# Reading a Nanobody Interface on Threonine Efflux Protein

The binder, a nanobody, covers a mostly helical patch of Threonine efflux protein, with a few loop residues at its rim. The patch mixes greasy side chains with both acidic and basic ones, so a binder has to satisfy oil and charge side by side. All structures and outcomes below are computed, not measured, and experiments might disagree with them.

Target sequence: MSQGRKSITFNSPLEAGIRAVAILGAAYPQSYDLQRLVAFDYLLVHTADVGGPDNLHPPTPMHSAELLVRRKLVEQALLLMMTRDLVKREVTSDGIKYAAGENATTFLSSVSSLYLLALKDRASWLIEVLGNHSDEEFKCVMRRLFDKWVEEFQQVEQGLGGEA

Starting nanobody: QVQLQESGGGLVQAGGSLRLSCAASGSISRIPGMGWYRQAPGKQRELVAHSNRYGFELYADSVKGRFTISRDNAKNTVYLQMNSLKPEDTAVYYCNAISGRGGSGRENYWGQGTQVTVSS

In silico complex, binder last:
Amino acid sequence: MSQGRKSITFNSPLEAGIRAVAILGAAYPQSYDLQRLVAFDYLLVHTADVGGPDNLHPPTPMHSAELLVRRKLVEQALLLMMTRDLVKREVTSDGIKYAAGENATTFLSSVSSLYLLALKDRASWLIEVLGNHSDEEFKCVMRRLFDKWVEEFQQVEQGLGGEA
Amino acid sequence: QVQLQESGGGLVQAGGSLRLSCAASGSISRIPGMGWYRQAPGKQRELVAHSNRYGFELYADSVKGRFTISRDNAKNTVYLQMNSLKPEDTAVYYCNAISGRGGSGRENYWGQGTQVTVSS
Repeated sequence: MSQGRKSITFNSPLEAGIRAVAILGAAYPQSYDLQRLVAFDYLLVHTADVGGPDNLHPPTPMHSAELLVRRKLVEQALLLMMTRDLVKREVTSDGIKYAAGENATTFLSSVSSLYLLALKDRASWLIEVLGNHSDEEFKCVMRRLFDKWVEEFQQVEQGLGGEA
Repeated sequence: QVQLQESGGGLVQAGGSLRLSCAASGSISRIPGMGWYRQAPGKQRELVAHSNRYGFELYADSVKGRFTISRDNAKNTVYLQMNSLKPEDTAVYYCNAISGRGGSGRENYWGQGTQVTVSS
């Protein structure tokens, strides 16, 4: 059993890459560091967690460890998308950030599946409401997400076990 | 253009409560986020609370558990219920609204500010 090494790795970097391109395309010309992109990758498909449209993926009753596992996946996905000029890396005074690459617009205009169109719509929504938060506000977003995940885990335990 | 009108500030004793409100008017098709910042003399403006139009709320650590932000989207109005006030909450409180996205980015709008003074 190696949760970080399942078949998710073979398909997940491509899927996370597509999500990253959708996010960065919606935010262009804004750039984000890896930590923000990891949080945005989760939120893109769980927009209801931040008051948005219905989730595209099932709820994940995950501890903060899910964010750490997702970090490695998103990092691999960004590297993959950089090889296709869909993502570019920028060195800034605040560290390494990522933005949509030169091929991102063409790639995103070519998608036609209902799921990928929904991802683009969710990305536009996500960036509208969370895309321009300051560092201070982003820290609050991360803390809010962690508290919510802990609360959901406790509610599931109470519903199943009857322990209060 | 968006205009913001704050109200509800004033002088209150420590442990007391105040409720601030801020109404947005003008060319308002959609306001993704509204919130409150504060600035004490000699300090930088800092976040107090923020709400998106769908109810996702953020709070500064210094006010979490004491302040509650709420929002009436039909009136484009945001409220800040401030309980258990402390002298260190003394500041000018500014309403903030974020509107529009596009090639030029998000536009920030600020109110005139309302003074909150908490006496010991």

In the starting model, binder Phe56 lies on target Val50 and Arg144, and binder Tyr54 on target Trp125 and Val129. Binder Asp61 forms a salt bridge with target Arg143, and binder Arg30 with target Glu128. Each round tests replacements on the template, the best design so far.

## Round 1: E57P, S99N

Q: In CDR2, Glu57 makes a backbone hydrogen bond to target Arg144. In CDR3, Ser99 has no steady target contact. What happens when they become Pro and Asn?

A: The pair comes out ahead in the prediction, and both replacements join the template. Pro57 keeps the backbone bond and also rests against Arg144, while Asn99 still touches nothing steadily. Binder Arg30 loses its salt bridge with Glu128, so the gain has a cost. Proline's extra nonpolar contact may help, but the pair was not separated.

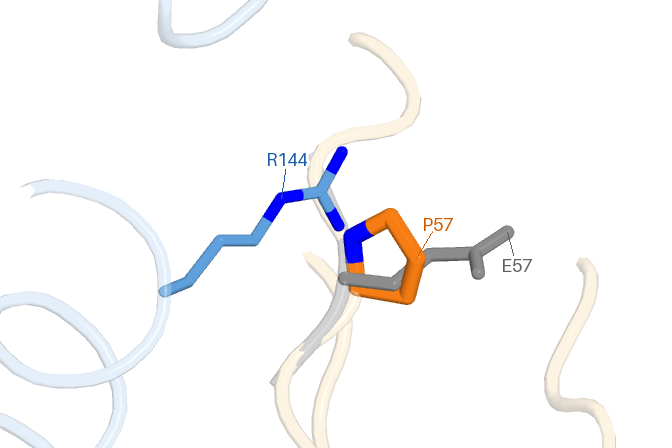
Close-up of E57P, with the old side chain gray, the new one orange and target Arg144 blue. Here and below, any dashes link polar atoms that lie close in one sampled model; the text counts only contacts that most of the models share.

## Round 2: P32N, P57E, G102R

Q: Pro32 in CDR1 only grazes target Glu128, and Gly102 in CDR3 lightly meets Ala27, Tyr28 and Asn132. Pro57 contacts Arg144. How does the trio fare, with position 57 returning to Glu?

A: The calculation favors it, and all three are carried forward. The Asn32 side chain hydrogen-bonds to the backbone of target Glu128 and Val129, and Arg102 packs against Ser124 and Ile127. Glu57 keeps only the backbone bond to Arg144. Asn99, already present, now bonds to target Asn132. A likely reason is that polar Asn32 and long Arg102 reach partners that Pro and Gly could not, though their shares are unknown.

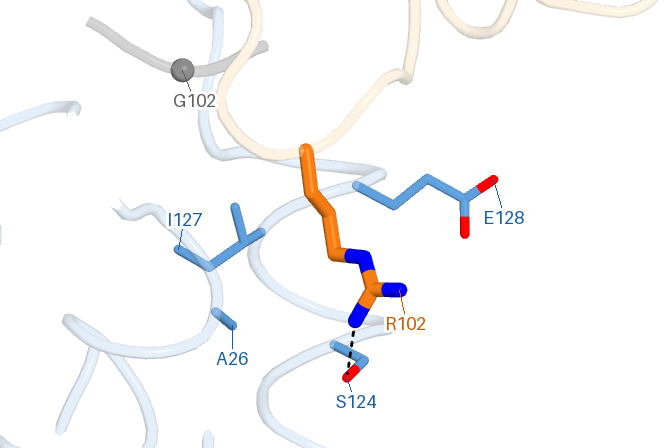
Close-up of G102R, the old binder laid onto the new pose, with target Ala26, Ser124, Ile127 and Glu128.

## Round 3: Y54R, F56T, G100L

Q: Tyr54 packs on target Gly51, Trp125 and Val129; Phe56 covers Val50, Val141 and Arg144; Gly100 skims Glu128 and Asn132. Can Arg, Thr and Leu take over?

A: The trio falls far behind in the prediction, and the template stays. The model finds no reliable placement, so no new contacts can be read. Losing two aromatic side chains from a greasy area is a plausible cause.

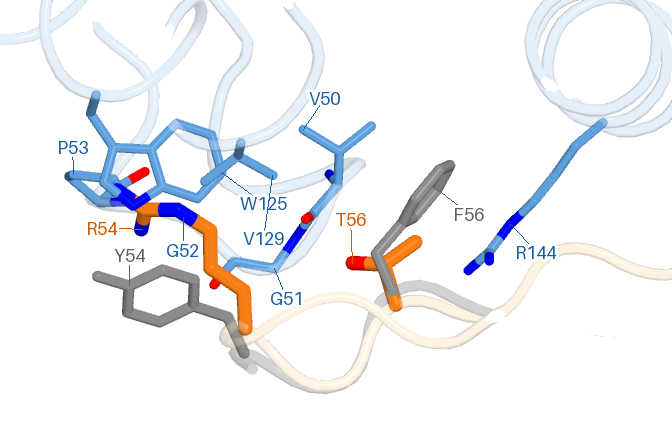
Close-up of F56T and Y54R, the variant laid onto the earlier pose, with target Val50, Gly51, Gly52, Pro53, Trp125, Val129 and Arg144.

## Round 4: F56P, L58R, Y59F

Q: Phe56 packs as before, Leu58 lies on target Glu137, Cys140 and Val141, and Tyr59 lightly meets Cys140. What do Pro, Arg and Phe do here?

A: The calculation strongly disfavors them, and the template is unchanged. The binding pose is too uncertain to interpret. Pro56 gives up aromatic surface and Arg58 brings charge to a partly greasy spot, either of which might hurt.

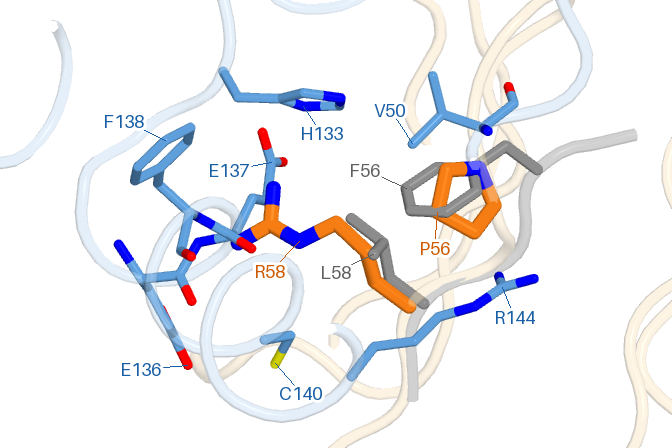
Close-up of F56P and L58R, the variant laid onto the earlier pose, with target Val50, His133, Glu136, Glu137, Phe138, Cys140 and Arg144.

## Round 5: Y54F, F56S

Q: Tyr54 packs on Gly51, Trp125 and Val129, and Phe56 on Val50, Val141 and Arg144. Here Tyr54 loses only its hydroxyl, while Phe56 shrinks to a small polar Ser. Is that tolerated?

A: The predicted loss is large, and neither replacement is kept. Again there is no dependable complex to inspect. Ser56 offers much less nonpolar surface than Phe, a probable factor, but the part played by Phe54 cannot be separated.

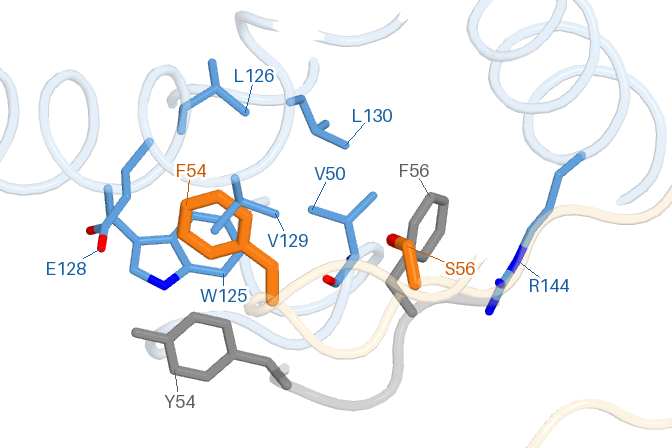
Close-up of Y54F and F56S, the variant laid onto the earlier pose, with target Val50, Trp125, Leu126, Glu128, Val129, Leu130 and Arg144.

## Round 6: N32K, F56K, R102S

Q: The Asn32 side chain bonds to the backbone of target Glu128 and Val129, Phe56 packs on Val50, Val141 and Arg144, and Arg102 on Ser124 and Ile127. What follows from Lys, Lys and Ser?

A: The modelled interaction becomes far weaker, so the template holds. The new contacts remain unresolved. Lys56 would put a positive charge near target Arg144, which probably counts against it; the other two changes may contribute.

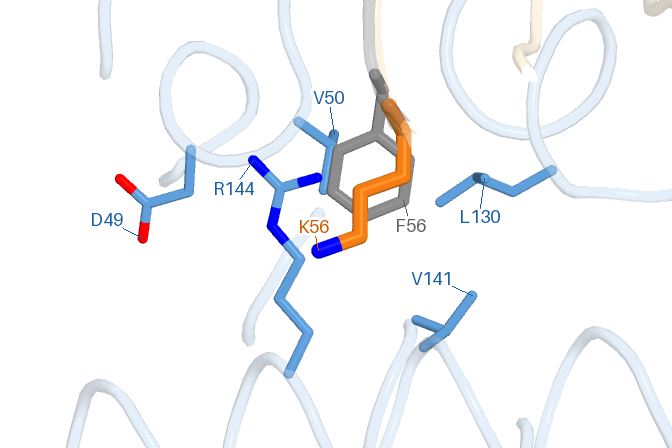
Close-up of F56K, the variant laid onto the earlier pose, with target Asp49, Val50, Leu130, Val141 and Arg144.

## Round 7: Y54F, F56V, N99S

Q: Tyr54 and Phe56 hold the contacts already described, and Asn99 hydrogen-bonds to target Asn132. Would Phe, Val and Ser preserve the interface?

A: Not in this prediction: the variant lands far behind, and the template remains. Its placement is not trustworthy. Val56 is nonpolar but smaller than Phe and not aromatic, so it may cover too little of the patch. The trio leaves the blame shared.

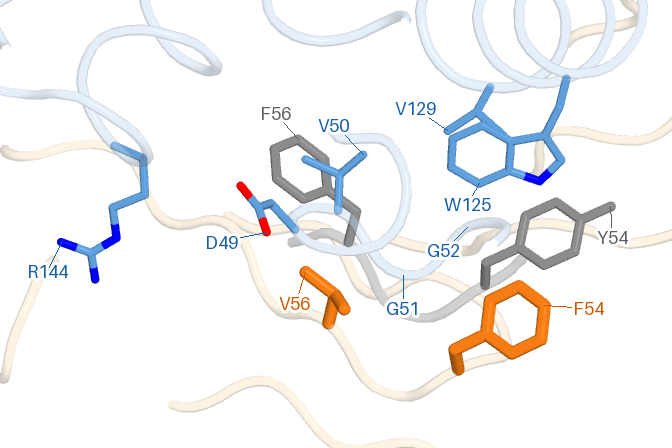
Close-up of F56V and Y54F, with target Asp49, Val50, Gly51, Gly52, Trp125, Val129 and Arg144.

## Round 8: E57P, L58I, G105P

Q: Glu57 has its backbone bond to Arg144, Leu58 packs on Glu137, Cys140 and Val141, and Gly105 makes a backbone bond to target Asn132. How do Pro, Ile and Pro compare?

A: They come out ahead in the prediction, and all three enter the template. Pro57 keeps the backbone bond and packs on Arg144; Ile58 retains all of Leu58's partners. Pro105 loses its backbone bond, but Gly103 gains one to target Gln30 and Arg106 packs on Asn132. Ile probably suits position 58 because it is as nonpolar as Leu, though no single replacement can claim the gain.

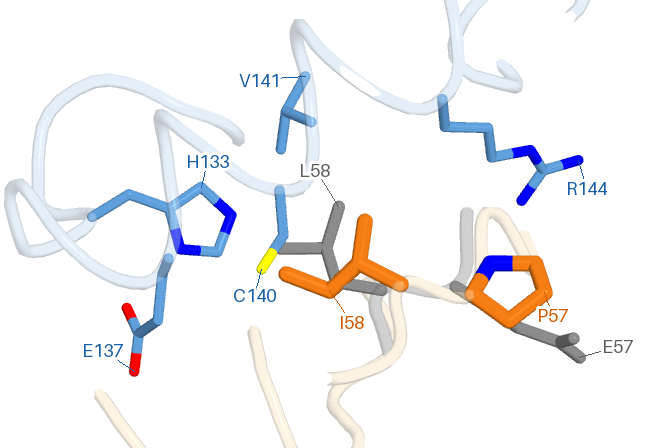
Close-up of L58I and E57P, with target His133, Glu137, Cys140, Val141 and Arg144.

## Round 9: F56Y, I98E, R106Y

Q: Phe56 now also reaches target Leu145. Ile98 brushes Asn132, His133 and Glu137. Arg106 packs on Asn132, bonds to its backbone through the side chain, and forms a salt bridge with Glu137. What do Tyr, Glu and Tyr change?

A: The trio is heavily disfavored by the calculation and is dropped. No settled pose emerges. Removing Arg106's positive charge while adding a negative one at position 98, both near Glu137, is a reasonable suspect.

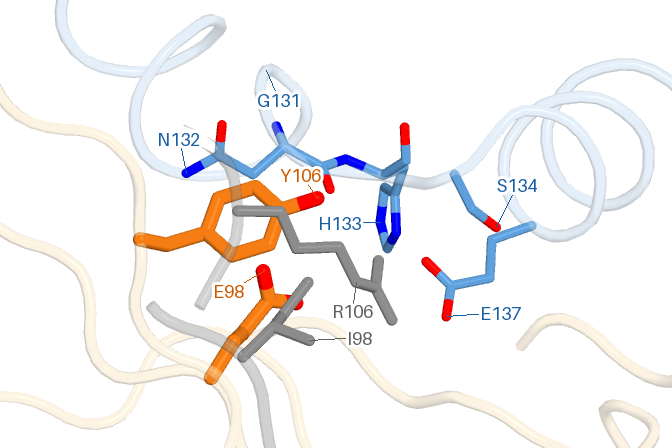
Close-up of R106Y and I98E, the variant laid onto the earlier pose, with target Gly131, Asn132, His133, Ser134 and Glu137.

## Round 10: N32T, Y54H, G100I

Q: Asn32 bonds to the backbone of target Val129; Tyr54 packs on Gly51, Trp125 and Val129 and hydrogen-bonds to Trp125; Gly100 grazes Glu128. What if they become Thr, His and Ile?

A: A large predicted loss leaves the template in place. Thr32 has no steady contact, and His54 keeps Gly51 and Trp125 but loses Val129 and the hydrogen bond. Ile100 does pack on Glu128 and Asn132, yet Asn99 loses its bond to Asn132 and Arg102 its packing on Ser124 and Glu128. The lost polar contacts probably outweigh Ile100's new ones.

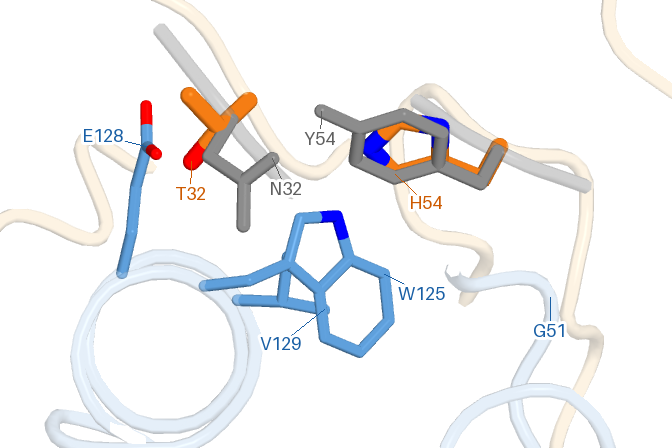
Close-up of Y54H and N32T, with target Gly51, Trp125, Glu128 and Val129.

## Round 11: I58T, R106Q

Q: Ile58 packs on Glu137, Cys140 and Val141, while Arg106 has its salt bridge with Glu137 and its contacts with Asn132. Can Thr and Gln stand in?

A: The pair trails by a wide margin in the prediction, and the template stays. The model gives no firm view of the new contacts. Gln is polar but uncharged, so it cannot replace the salt bridge; Thr58 is also less greasy than Ile.

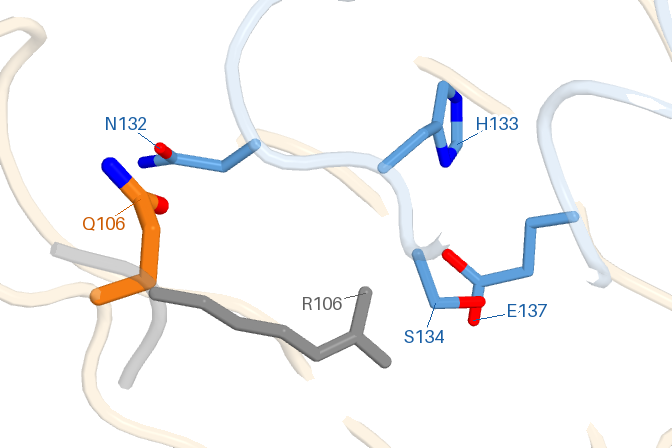
Close-up of R106Q, the variant laid onto the earlier pose, with target Asn132, His133, Ser134 and Glu137.

## Round 12: I58A, P105G

Q: Ile58 has the same three partners, and Pro105 lightly meets target Gln30 and Asn132. Does trimming both side chains matter?

A: The prediction is essentially level, so the template is retained. Ala58 still packs on Cys140 and Val141 but not Glu137, and Gly105 keeps its light contacts. Pro57 loses its backbone bond to Arg144, while Arg101 gains one to Asn132. Such exchanges may balance out.

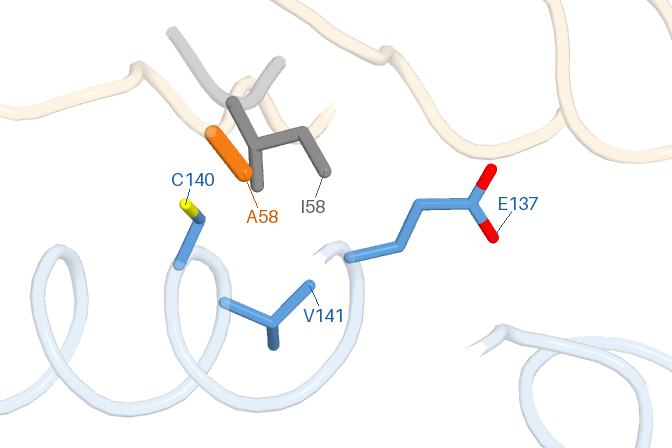
Close-up of I58A, with target Glu137, Cys140 and Val141.

## Round 13: I58Q, G103I, R106H

Q: Ile58 and Arg106 hold their usual contacts, and Gly103 has a backbone bond to Gln30. Where do Gln, Ile and His lead?

A: They come out behind in the prediction, and the template is kept. The binder adopts a different pose: Gln58 packs on Val129, Leu130 and Val141, Ile103 skims Leu114 and Ala118, and His106 packs on Pro53, Asp121 and Trp125 and hydrogen-bonds to Asp121. The new contacts seem not to repay the old ones, including the Glu137 salt bridge.

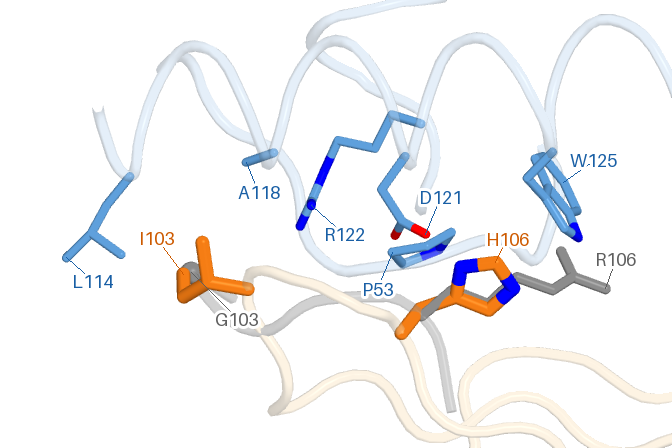
Close-up of R106H and G103I, the old binder laid onto the new pose, with target Pro53, Leu114, Ala118, Asp121, Arg122 and Trp125.

## Round 14: N52S, F56Y, P57A

Q: Asn52 packs on target Val129, Phe56 on Val50, Val141, Arg144 and Leu145, and Pro57 on Arg144, with a backbone bond there too. Are Ser, Tyr and Ala adequate?

A: The calculation puts them far behind, and none is adopted. The interface cannot be read with confidence. Tyr56 stays aromatic but adds a polar hydroxyl near nonpolar residues, a possible penalty; the two smaller side chains may also matter.

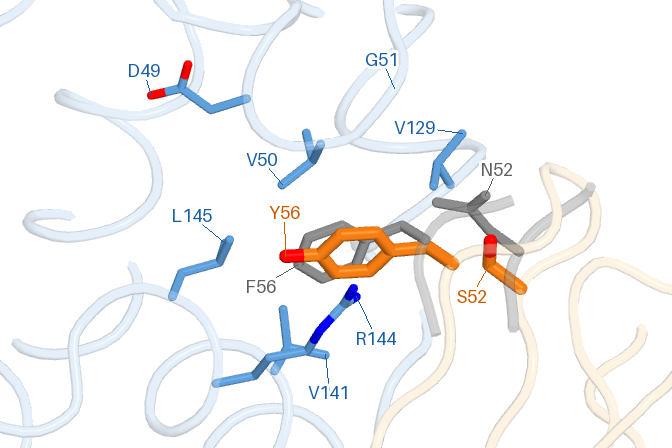
Close-up of F56Y and N52S, with target Asp49, Val50, Gly51, Val129, Val141, Arg144 and Leu145.

## Round 15: N32L, Y59G, R101K

Q: Asn32 bonds to the backbone of Val129, Tyr59 lightly meets Cys140, and Arg101 brushes Asn132. What do Leu, Gly and Lys do?

A: The modelled interaction weakens greatly, and the template survives. Leu32 only skims Glu128, Gly59 still touches Cys140 lightly, and Lys101 finds no steady partner. Elsewhere, Arg53 loses its salt bridge with Glu128, and Asn99 and Gly103 lose their hydrogen bonds. Nonpolar Leu32 cannot replace Asn32's side-chain bond, which probably contributes.

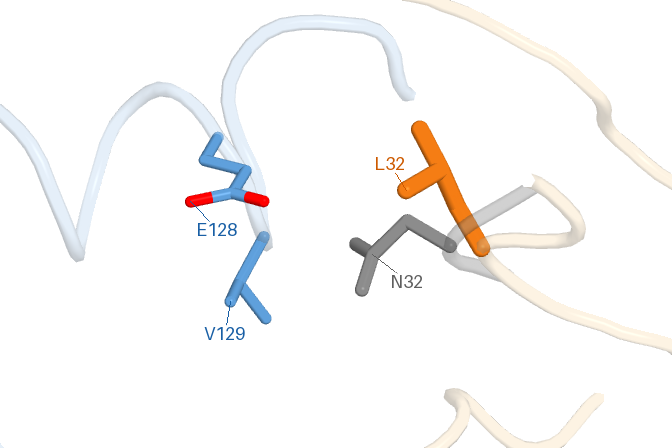
Close-up of N32L, with target Glu128 and Val129.

## Round 16: N32K, Y54R

Q: Asn32 has its bond to the Val129 backbone, and Tyr54 packs on Gly51, Trp125 and Val129 with a hydrogen bond to Trp125. Can two positive side chains serve near acidic Glu128?

A: The pair is disfavored by the calculation, and the template stands. Lys32 packs on Glu128 and Arg54 on Trp125 alone. Arg102 gains a bond to Ser124 but loses its bond to the Ala26 backbone, and Asn99 loses Asn132. Added charge apparently does not make up for the lost polar and aromatic contacts.

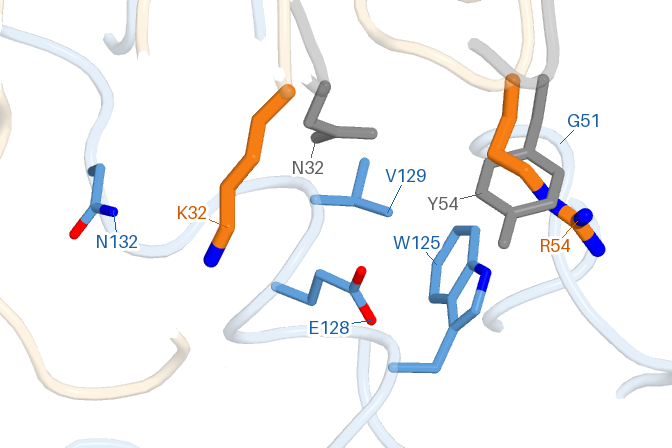
Close-up of Y54R and N32K, with target Gly51, Trp125, Glu128, Val129 and Asn132.

## The Design That Remains

The overall best is the design from E57P, L58I and G105P, built on the earlier P32N, S99N and G102R. It is predicted to be far better than the starting nanobody.

Final nanobody: QVQLQESGGGLVQAGGSLRLSCAASGSISRINGMGWYRQAPGKQRELVAHSNRYGFPIYADSVKGRFTISRDNAKNTVYLQMNSLKPEDTAVYYCNAINGRRGSPRENYWGQGTQVTVSS

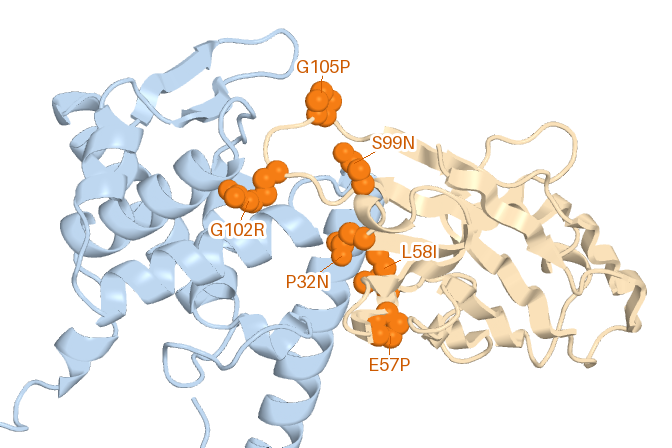
The whole final complex, with the target pale blue, the binder pale orange and the side chains that differ from the start shown as orange spheres.

## What This Target Wants from a Binder

Q: Which binder positions carry the interface, and what should each supply?

A: The predictions favor Phe56 over the greasy patch of Val50, Val141 and Leu145 beside Arg144. Every substitute tried there fell far behind, though always alongside other changes. Tyr54 is likewise the safest choice facing Trp125 and Val129. Position 58 suits Leu or Ile; Ala was level in its pair, while sets with Thr, Arg or Gln lost ground. At position 57, both Pro and Glu appear in favored designs.

Asn32 and Asn99 supply hydrogen bonds to Val129 and Asn132. Arg102 reaches the Ala26 to Glu128 region, and Arg106 pairs with Glu137. Sets replacing Arg106 with Tyr, Gln or His all came out behind. Asp61 with Arg143, Lys64 with Asp147, and Arg53 with Glu128 are modelled salt bridges worth keeping, although none was tested directly.

Q: What is best avoided?

A: The predictions advise against shrinking or charging position 56, giving up Arg106's positive charge, or trading Asn32 for Thr, Lys or Leu. Because these replacements came in groups, each warning is a strong hint, not an isolated proof.